# Substitutions in a minibinder against a bacterial peptidyl-prolyl cis-trans isomerase

The binder covered an aromatic and aliphatic patch, bordered by charged side chains and loops, on a peptidyl-prolyl cis-trans isomerase from Pseudomonadota. Nothing was measured in the laboratory: all structures were predicted, and each effect was judged by computation.

Target sequence: MKKLLLSFSCLFFLVSCNQDTNIQNNLLESEKFLVTNLLNSGVVELESGLQYLVLDSVNFEEAHPKLTDTITADFHGTLINGKVFWSSVEMGEPLTIQLSKLIPGCQKVISYMREGDRWRVFIHPDLAYGEEGRPTIPPNSALIFDIELFSFRSDI

Starting binder sequence: QKKKMTKKEKSEKEQKEIAKRLKELKKKGVDPKKVEKLKQKLEGGPFGNLEEVFEDFMNELEEQ

The 64-residue minibinder had three helices. The loop between helices 2 and 3 lay on the target's Phe75, Trp86, Leu95, Ile97, Leu102, Tyr129 and Phe145. Helix 1 faced the target's Glu132 and Pro135, helix 2 reached Glu93, and helix 3 met Lys101. Residues numbered up to 64 below belong to the binder, and higher numbers to the target. Each mutant was made from, and compared with, the best design so far.

## 1. p.Lys41Ala + p.Gly44Phe

Lys41, in helix 2, made a backbone hydrogen bond with the target's Trp86, while Gly44, in the loop, grazed Phe85, Trp86, Thr136 and Ile137. The mutant was a much poorer predicted binder, and no reliable pose emerged. A phenyl ring may not have fitted where glycine lay so near the target, although the shortening of Lys41 could also have contributed.

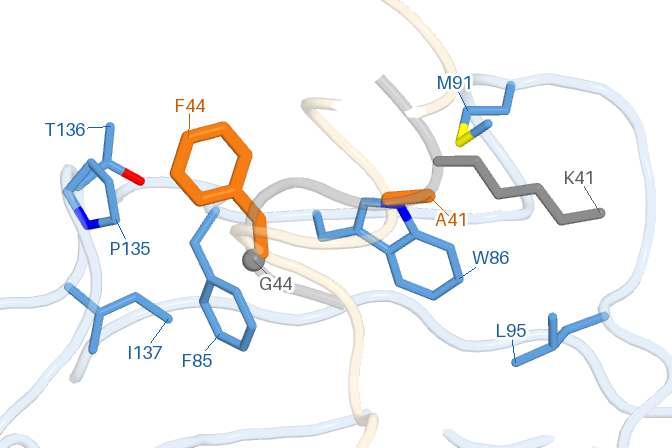
The sites of p.Lys41Ala + p.Gly44Phe near Phe85, Trp86, Thr136 and Ile137, with old side chains in gray, new ones in orange and target residues in blue. These views use one predicted model apiece and draw its polar contacts as dashes; the discussion ignores those that don't recur across predictions.

## 2. p.Phe47Tyr + p.Leu50His

Phe47, in the loop, packed against the target's Trp86, Leu95 and Ile97, and its backbone bonded to Tyr129. Leu50, in helix 3, only brushed Arg134. This mutant came out behind in the prediction. His50 hydrogen-bonded to Arg134, but Tyr47 lost the Trp86 contact, as did Lys41. The added hydroxyl may have suited the nonpolar patch poorly.

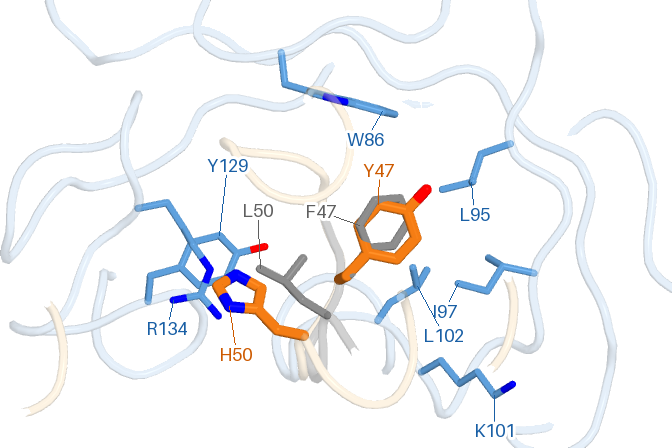
The p.Phe47Tyr + p.Leu50His sites among the target's Trp86, Leu95, Ile97, Tyr129 and Arg134.

## 3. p.Met5Leu + p.Glu43Ile

Met5, near the N-terminus, had no steady target contact, and Glu43, in helix 2, lightly touched Phe85, Trp86 and Thr136. The prediction was essentially unchanged, and neither substitution was kept. Leu5 stayed clear of the target, Ile43 packed on Pro135 and Phe47 reached Leu102, so extra nonpolar contact did not in itself bring a gain.

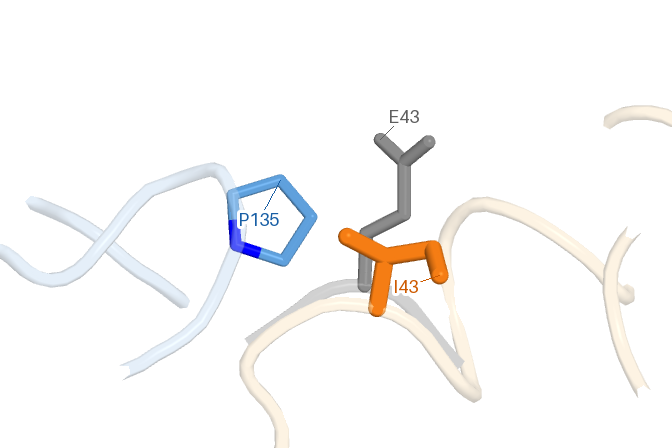
The p.Glu43Ile site beside the target's Pro135.

## 4. p.Pro46Phe + p.Leu50Trp

Pro46 nestled among the target's Phe75, Trp86, Leu95, Leu102 and Phe145 and shared a backbone hydrogen bond with Ile103. Leu50 lay at the edge of Arg134. The pair gave a poorer predicted binder. The pose shifted: Phe46 packed on Trp86, Leu95 and Ile97 without the Ile103 bond, Gly45 and Phe47 lost their bonds to Tyr129, and Trp50 found no steady partner. The pocket probably suited proline's compact ring better than a large aromatic one.

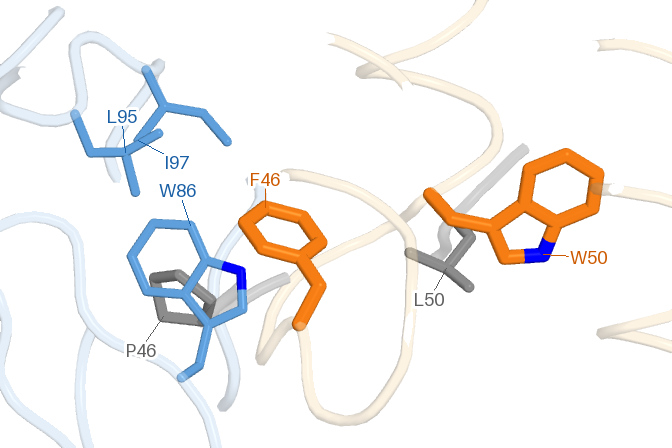
The p.Pro46Phe + p.Leu50Trp mutant near the target's Trp86, Leu95 and Ile97, with the old binder laid onto the new pose.

## 5. p.Gly44Tyr + p.Gly45Ile

Gly44 skimmed the target's Phe85, Trp86, Thr136 and Ile137, and the backbone of Gly45 hydrogen-bonded to Tyr129. The mutant fell far behind in the prediction and could not be placed with confidence. Glycine needs little room and allows backbone angles that other residues resist, so bulky replacements may have caused crowding or distorted the loop.

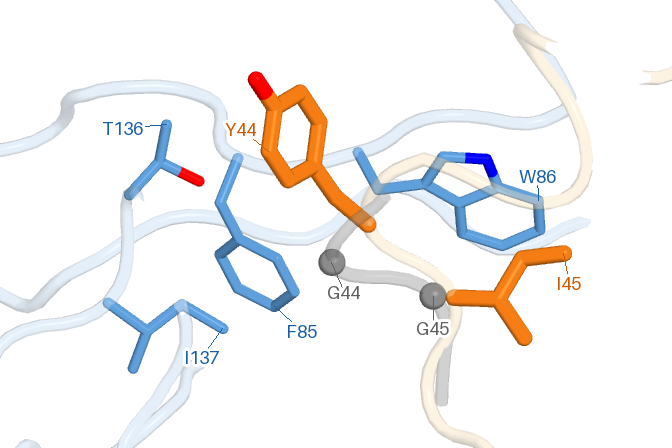
The p.Gly44Tyr + p.Gly45Ile sites by the target's Phe85, Trp86, Thr136 and Ile137.

## 6. p.Gln40Ile + p.Glu52Tyr

Gln40, in helix 2, made slight contact with the target's Trp86 and Met91. Glu52, in helix 3, packed against Lys101 and formed a salt bridge with it. The result was a poorer predicted binder. Ile40 made the same slight contact, and Val53 gained packing on Ile97. Tyr52 still lay against Lys101 but could not pair with its charge, a plausible cause of the decline.

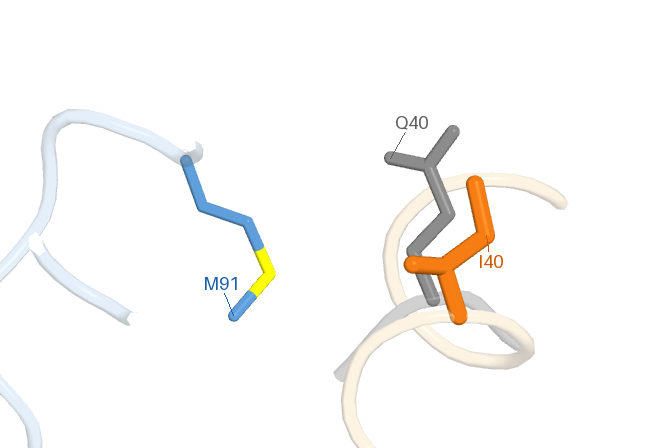
The p.Gln40Ile site next to the target's Met91.

## 7. p.Lys4Leu + p.Ser11Thr

Lys4, near the N-terminus, made no lasting target contact, whereas Ser11, in helix 1, packed on Glu132. The mutant came out about level in the prediction and was not retained. Leu4 remained unengaged, Thr11 only grazed Arg134 and Phe47 picked up Leu102. These peripheral changes apparently mattered little.

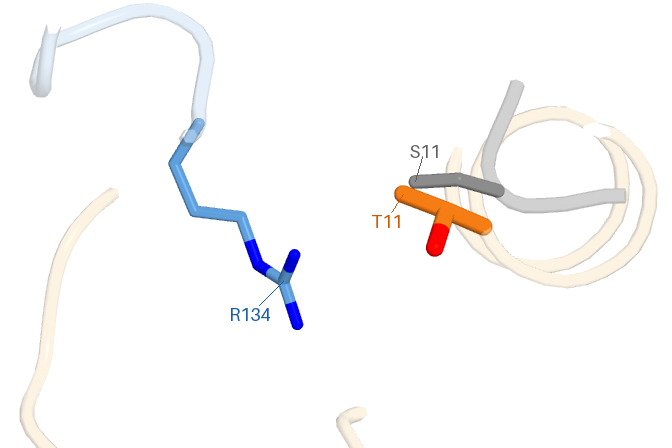
The p.Ser11Thr site near the target's Arg134, with the old binder laid onto the new pose.

## 8. p.Gly45Asn + p.Glu52Asp

Gly45 bonded to the target's Tyr129 through its backbone, and Glu52 was salt-bridged to Lys101. A much poorer predicted binder resulted, with no dependable pose. Asparagine may have crowded the loop, and aspartate, though still acidic, may have been too short for Lys101. The two effects could not be separated.

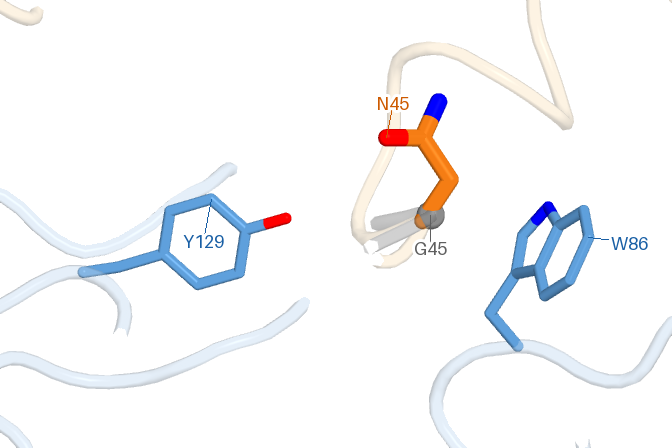
The p.Gly45Asn site beside the target's Trp86 and Tyr129.

## 9. p.Ser11Ile + p.Gly48Ala

Ser11 rested on the target's Glu132, and Gly48, in the loop, was hydrogen-bonded to Lys101, backbone to backbone. This mutant came out ahead in the prediction and became the best design so far. Ile11 and Ala48 preserved those contacts. Lys37 gained packing on Met91, and Glu43 engaged Pro135 and the Thr136 backbone, while Lys41 lost its Trp86 bond. Alanine may have stiffened the loop, or isoleucine may have offered a broader packing surface.

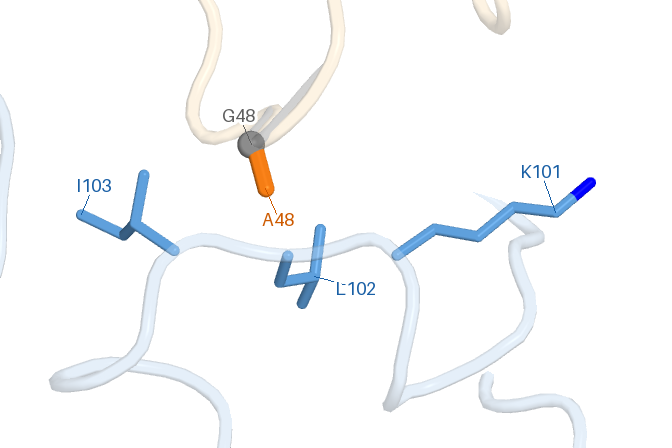
The p.Gly48Ala site alongside the target's Lys101, Leu102 and Ile103.

## 10. p.Lys41Leu + p.Phe47Val

Lys41 now only brushed the target's Trp86 and Met91. Phe47 packed on Leu95 and Ile97, with its backbone bonded to Tyr129. The mutant was a better predicted binder, and both substitutions were carried forward. Leu41 packed on Trp86 and Leu95, while Val47 gave up the ring's packing but kept the Tyr129 bond. Leucine probably matched this nonpolar surface better than lysine and may have made the ring dispensable.

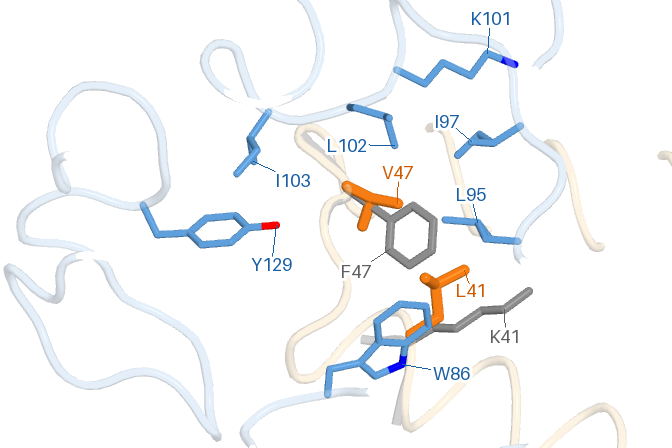
The p.Lys41Leu + p.Phe47Val sites against the target's Trp86, Leu95, Ile97 and Tyr129.

## 11. p.Val47Phe + p.Glu52Asp

Val47 held the backbone bond to the target's Tyr129, and Glu52 by now touched Lys101 only lightly. The prediction put this mutant far behind. Phe47 regained Leu95 and Ile97, but Leu41 lost Leu95 and Asp52 had no steady contact. The ring may have competed with Leu41 for Leu95, although the shorter acid could also have been responsible.

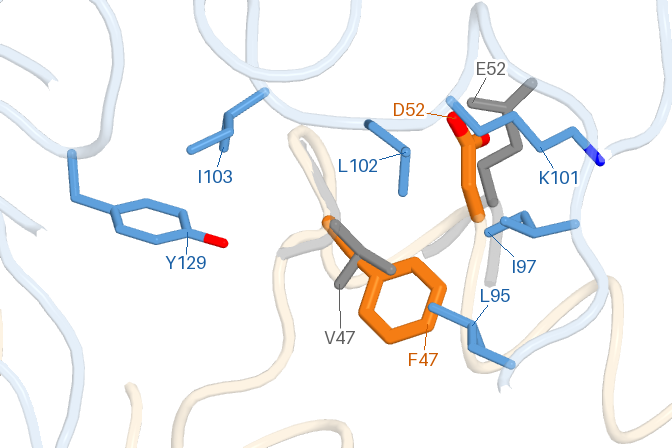
The p.Val47Phe + p.Glu52Asp sites near the target's Leu95, Ile97, Lys101 and Tyr129.

## 12. p.Glu14Met + p.Glu43Asp

Glu14, in helix 1, sat near the like charge of the target's Glu132. Glu43 packed on Pro135 and bonded through its backbone to Thr136. The mutant was neither a better nor a poorer predicted binder and was set aside. Met14 had no steady contact, and Pro46 lost Leu102. Asp43 kept the contacts of glutamate, as expected for bonds made by the backbone. Removing the like charge brought no evident benefit.

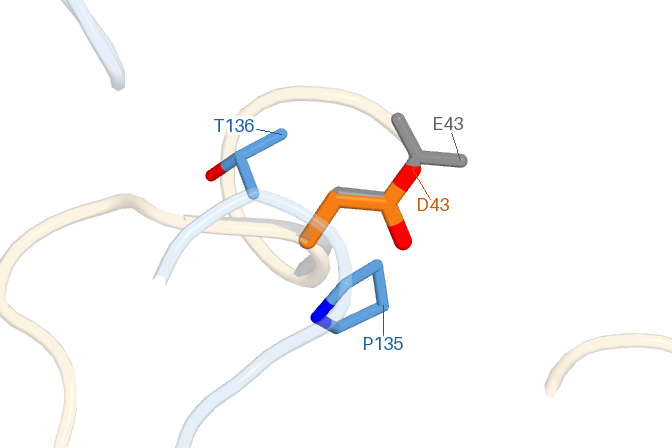
The p.Glu43Asp site by the target's Pro135 and Thr136.

## 13. p.Leu41Ile + p.Glu52Val

Leu41 spanned the target's Trp86 and Leu95, and Glu52 grazed Lys101. The mutant came out behind in the prediction. Ile41 retained only Trp86, and Val52 packed on Lys101 without a complementary charge. Isoleucine branches nearer the backbone than leucine, which may have left it unable to reach Leu95.

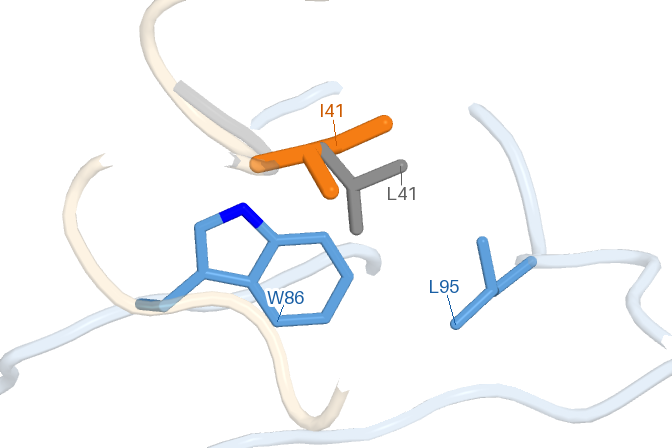
The p.Leu41Ile site facing the target's Trp86 and Leu95.

## 14. p.Ile11Gln + p.Leu41Val

Ile11 packed on the target's Glu132, and Leu41 on Trp86 and Leu95. This combination was a poorer predicted binder. Gln11 maintained the Glu132 contact, whereas Val41, like isoleucine before it, missed Leu95. The shared loss suggested that leucine's reach mattered, though neither mutant changed position 41 alone.

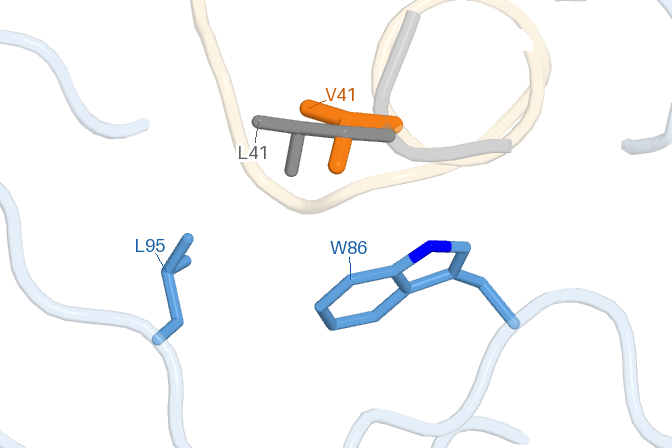
The p.Leu41Val site facing the target's Trp86 and Leu95.

## 15. p.Lys7Pro + p.Lys8His

In helix 1, Lys7 just reached the target's Glu132, and Lys8 had no steady partner. The mutant came out ahead in the prediction, and both substitutions were kept. Pro7 packed on Glu131 and Glu132, His8 hydrogen-bonded to the Glu132 backbone and packed on Pro139, and Ile11 added Arg134. Proline is well tolerated near the start of a helix, and the two rings probably seated this end better than flexible lysines had.

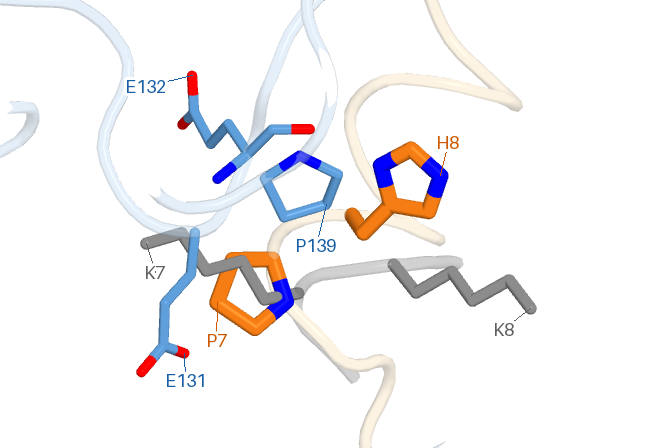
The p.Lys7Pro + p.Lys8His sites at the target's Glu131, Glu132 and Pro139, with the old binder laid onto the new pose.

## 16. p.Gly45Ala + p.Glu52Ala

Gly45 made its backbone bond to the target's Tyr129, and Glu52 packed on Lys101. The outcome was a much poorer predicted binder. Ala45 kept the bond and packed on Trp86, but Ala52 lost Lys101. Farther away, Pro7 lost Glu132, and His8 lost both Glu132 and Pro139. Even a methyl group at position 45 may have nudged the binder out of place, though the loss of Glu52 offered another explanation.

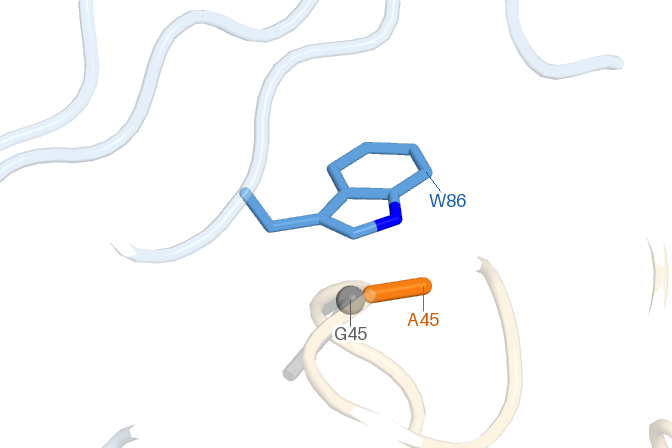
The p.Gly45Ala site against the target's Trp86.

## 17. p.His8Thr + p.Val47Tyr

His8 engaged the target's Glu132 backbone and Pro139, while Val47 bonded to Tyr129. This mutant fell far behind in the prediction. Tyr47 kept that bond and added one to Arg134, but Thr8 made no steady contact. Pro7 and Ile11 left Glu132 for Pro139, and Glu14 formed a salt bridge with Arg134. The new contacts apparently did not compensate for the loss of histidine, the bulk of tyrosine, or both.

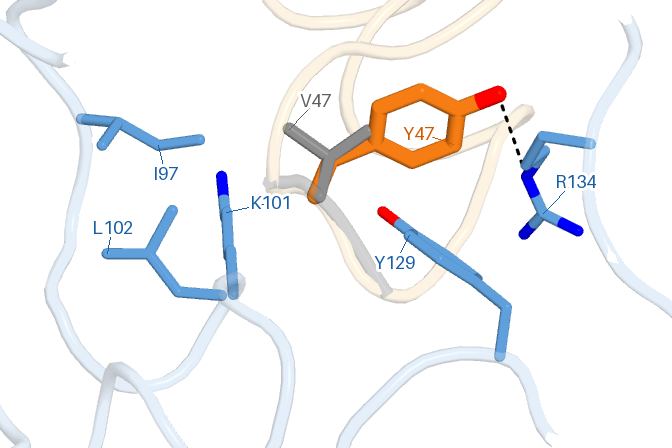
The p.Val47Tyr site among the target's Ile97, Lys101, Tyr129 and Arg134.

## The final design

Mutant 15 was the best overall, a much better predicted binder than the start, with a confidently modelled interface. It carried p.Lys7Pro + p.Lys8His + p.Ser11Ile + p.Lys41Leu + p.Phe47Val + p.Gly48Ala.

Final binder sequence: QKKKMTPHEKIEKEQKEIAKRLKELKKKGVDPKKVEKLKQLLEGGPVANLEEVFEDFMNELEEQ

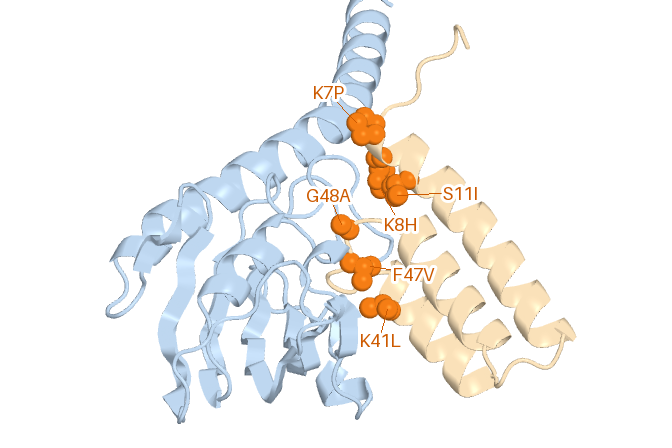
The whole final complex, with the target in pale blue, the binder in pale orange and the side chains that differ from the start as orange spheres.

## What the target wanted from a binder

Because substitutions came in pairs, preferences at single positions remained inferences. The predictions favored a compact loop, with Pro46 in the target's hydrophobic pocket and backbone hydrogen bonds to Tyr129, Ile103 and Lys101. Glycine was preferred at binder positions 44 and 45, alanine fitted at 48, and valine suited 47 once Leu41 covered the target's Trp86 and Leu95.

Around this core, the predictions favored Pro7, His8 and Ile11 against the target loop running from Glu131 to Pro139. They also favored keeping Glu52 beside Lys101, since every mutant that replaced it came out behind. The salt bridges from Lys37 to the target's Glu93 and from Asp56 to Lys101 were present in both the starting and final designs but were never tested. Positions 4, 5, 14 and 43 tolerated the changes tried.

The predictions argued against any side chain tried at 44 or 45, aromatic rings at 46, tyrosine at 47 or phenylalanine there alongside Leu41, short or β-branched residues at 41, and a shorter or uncharged residue at 52.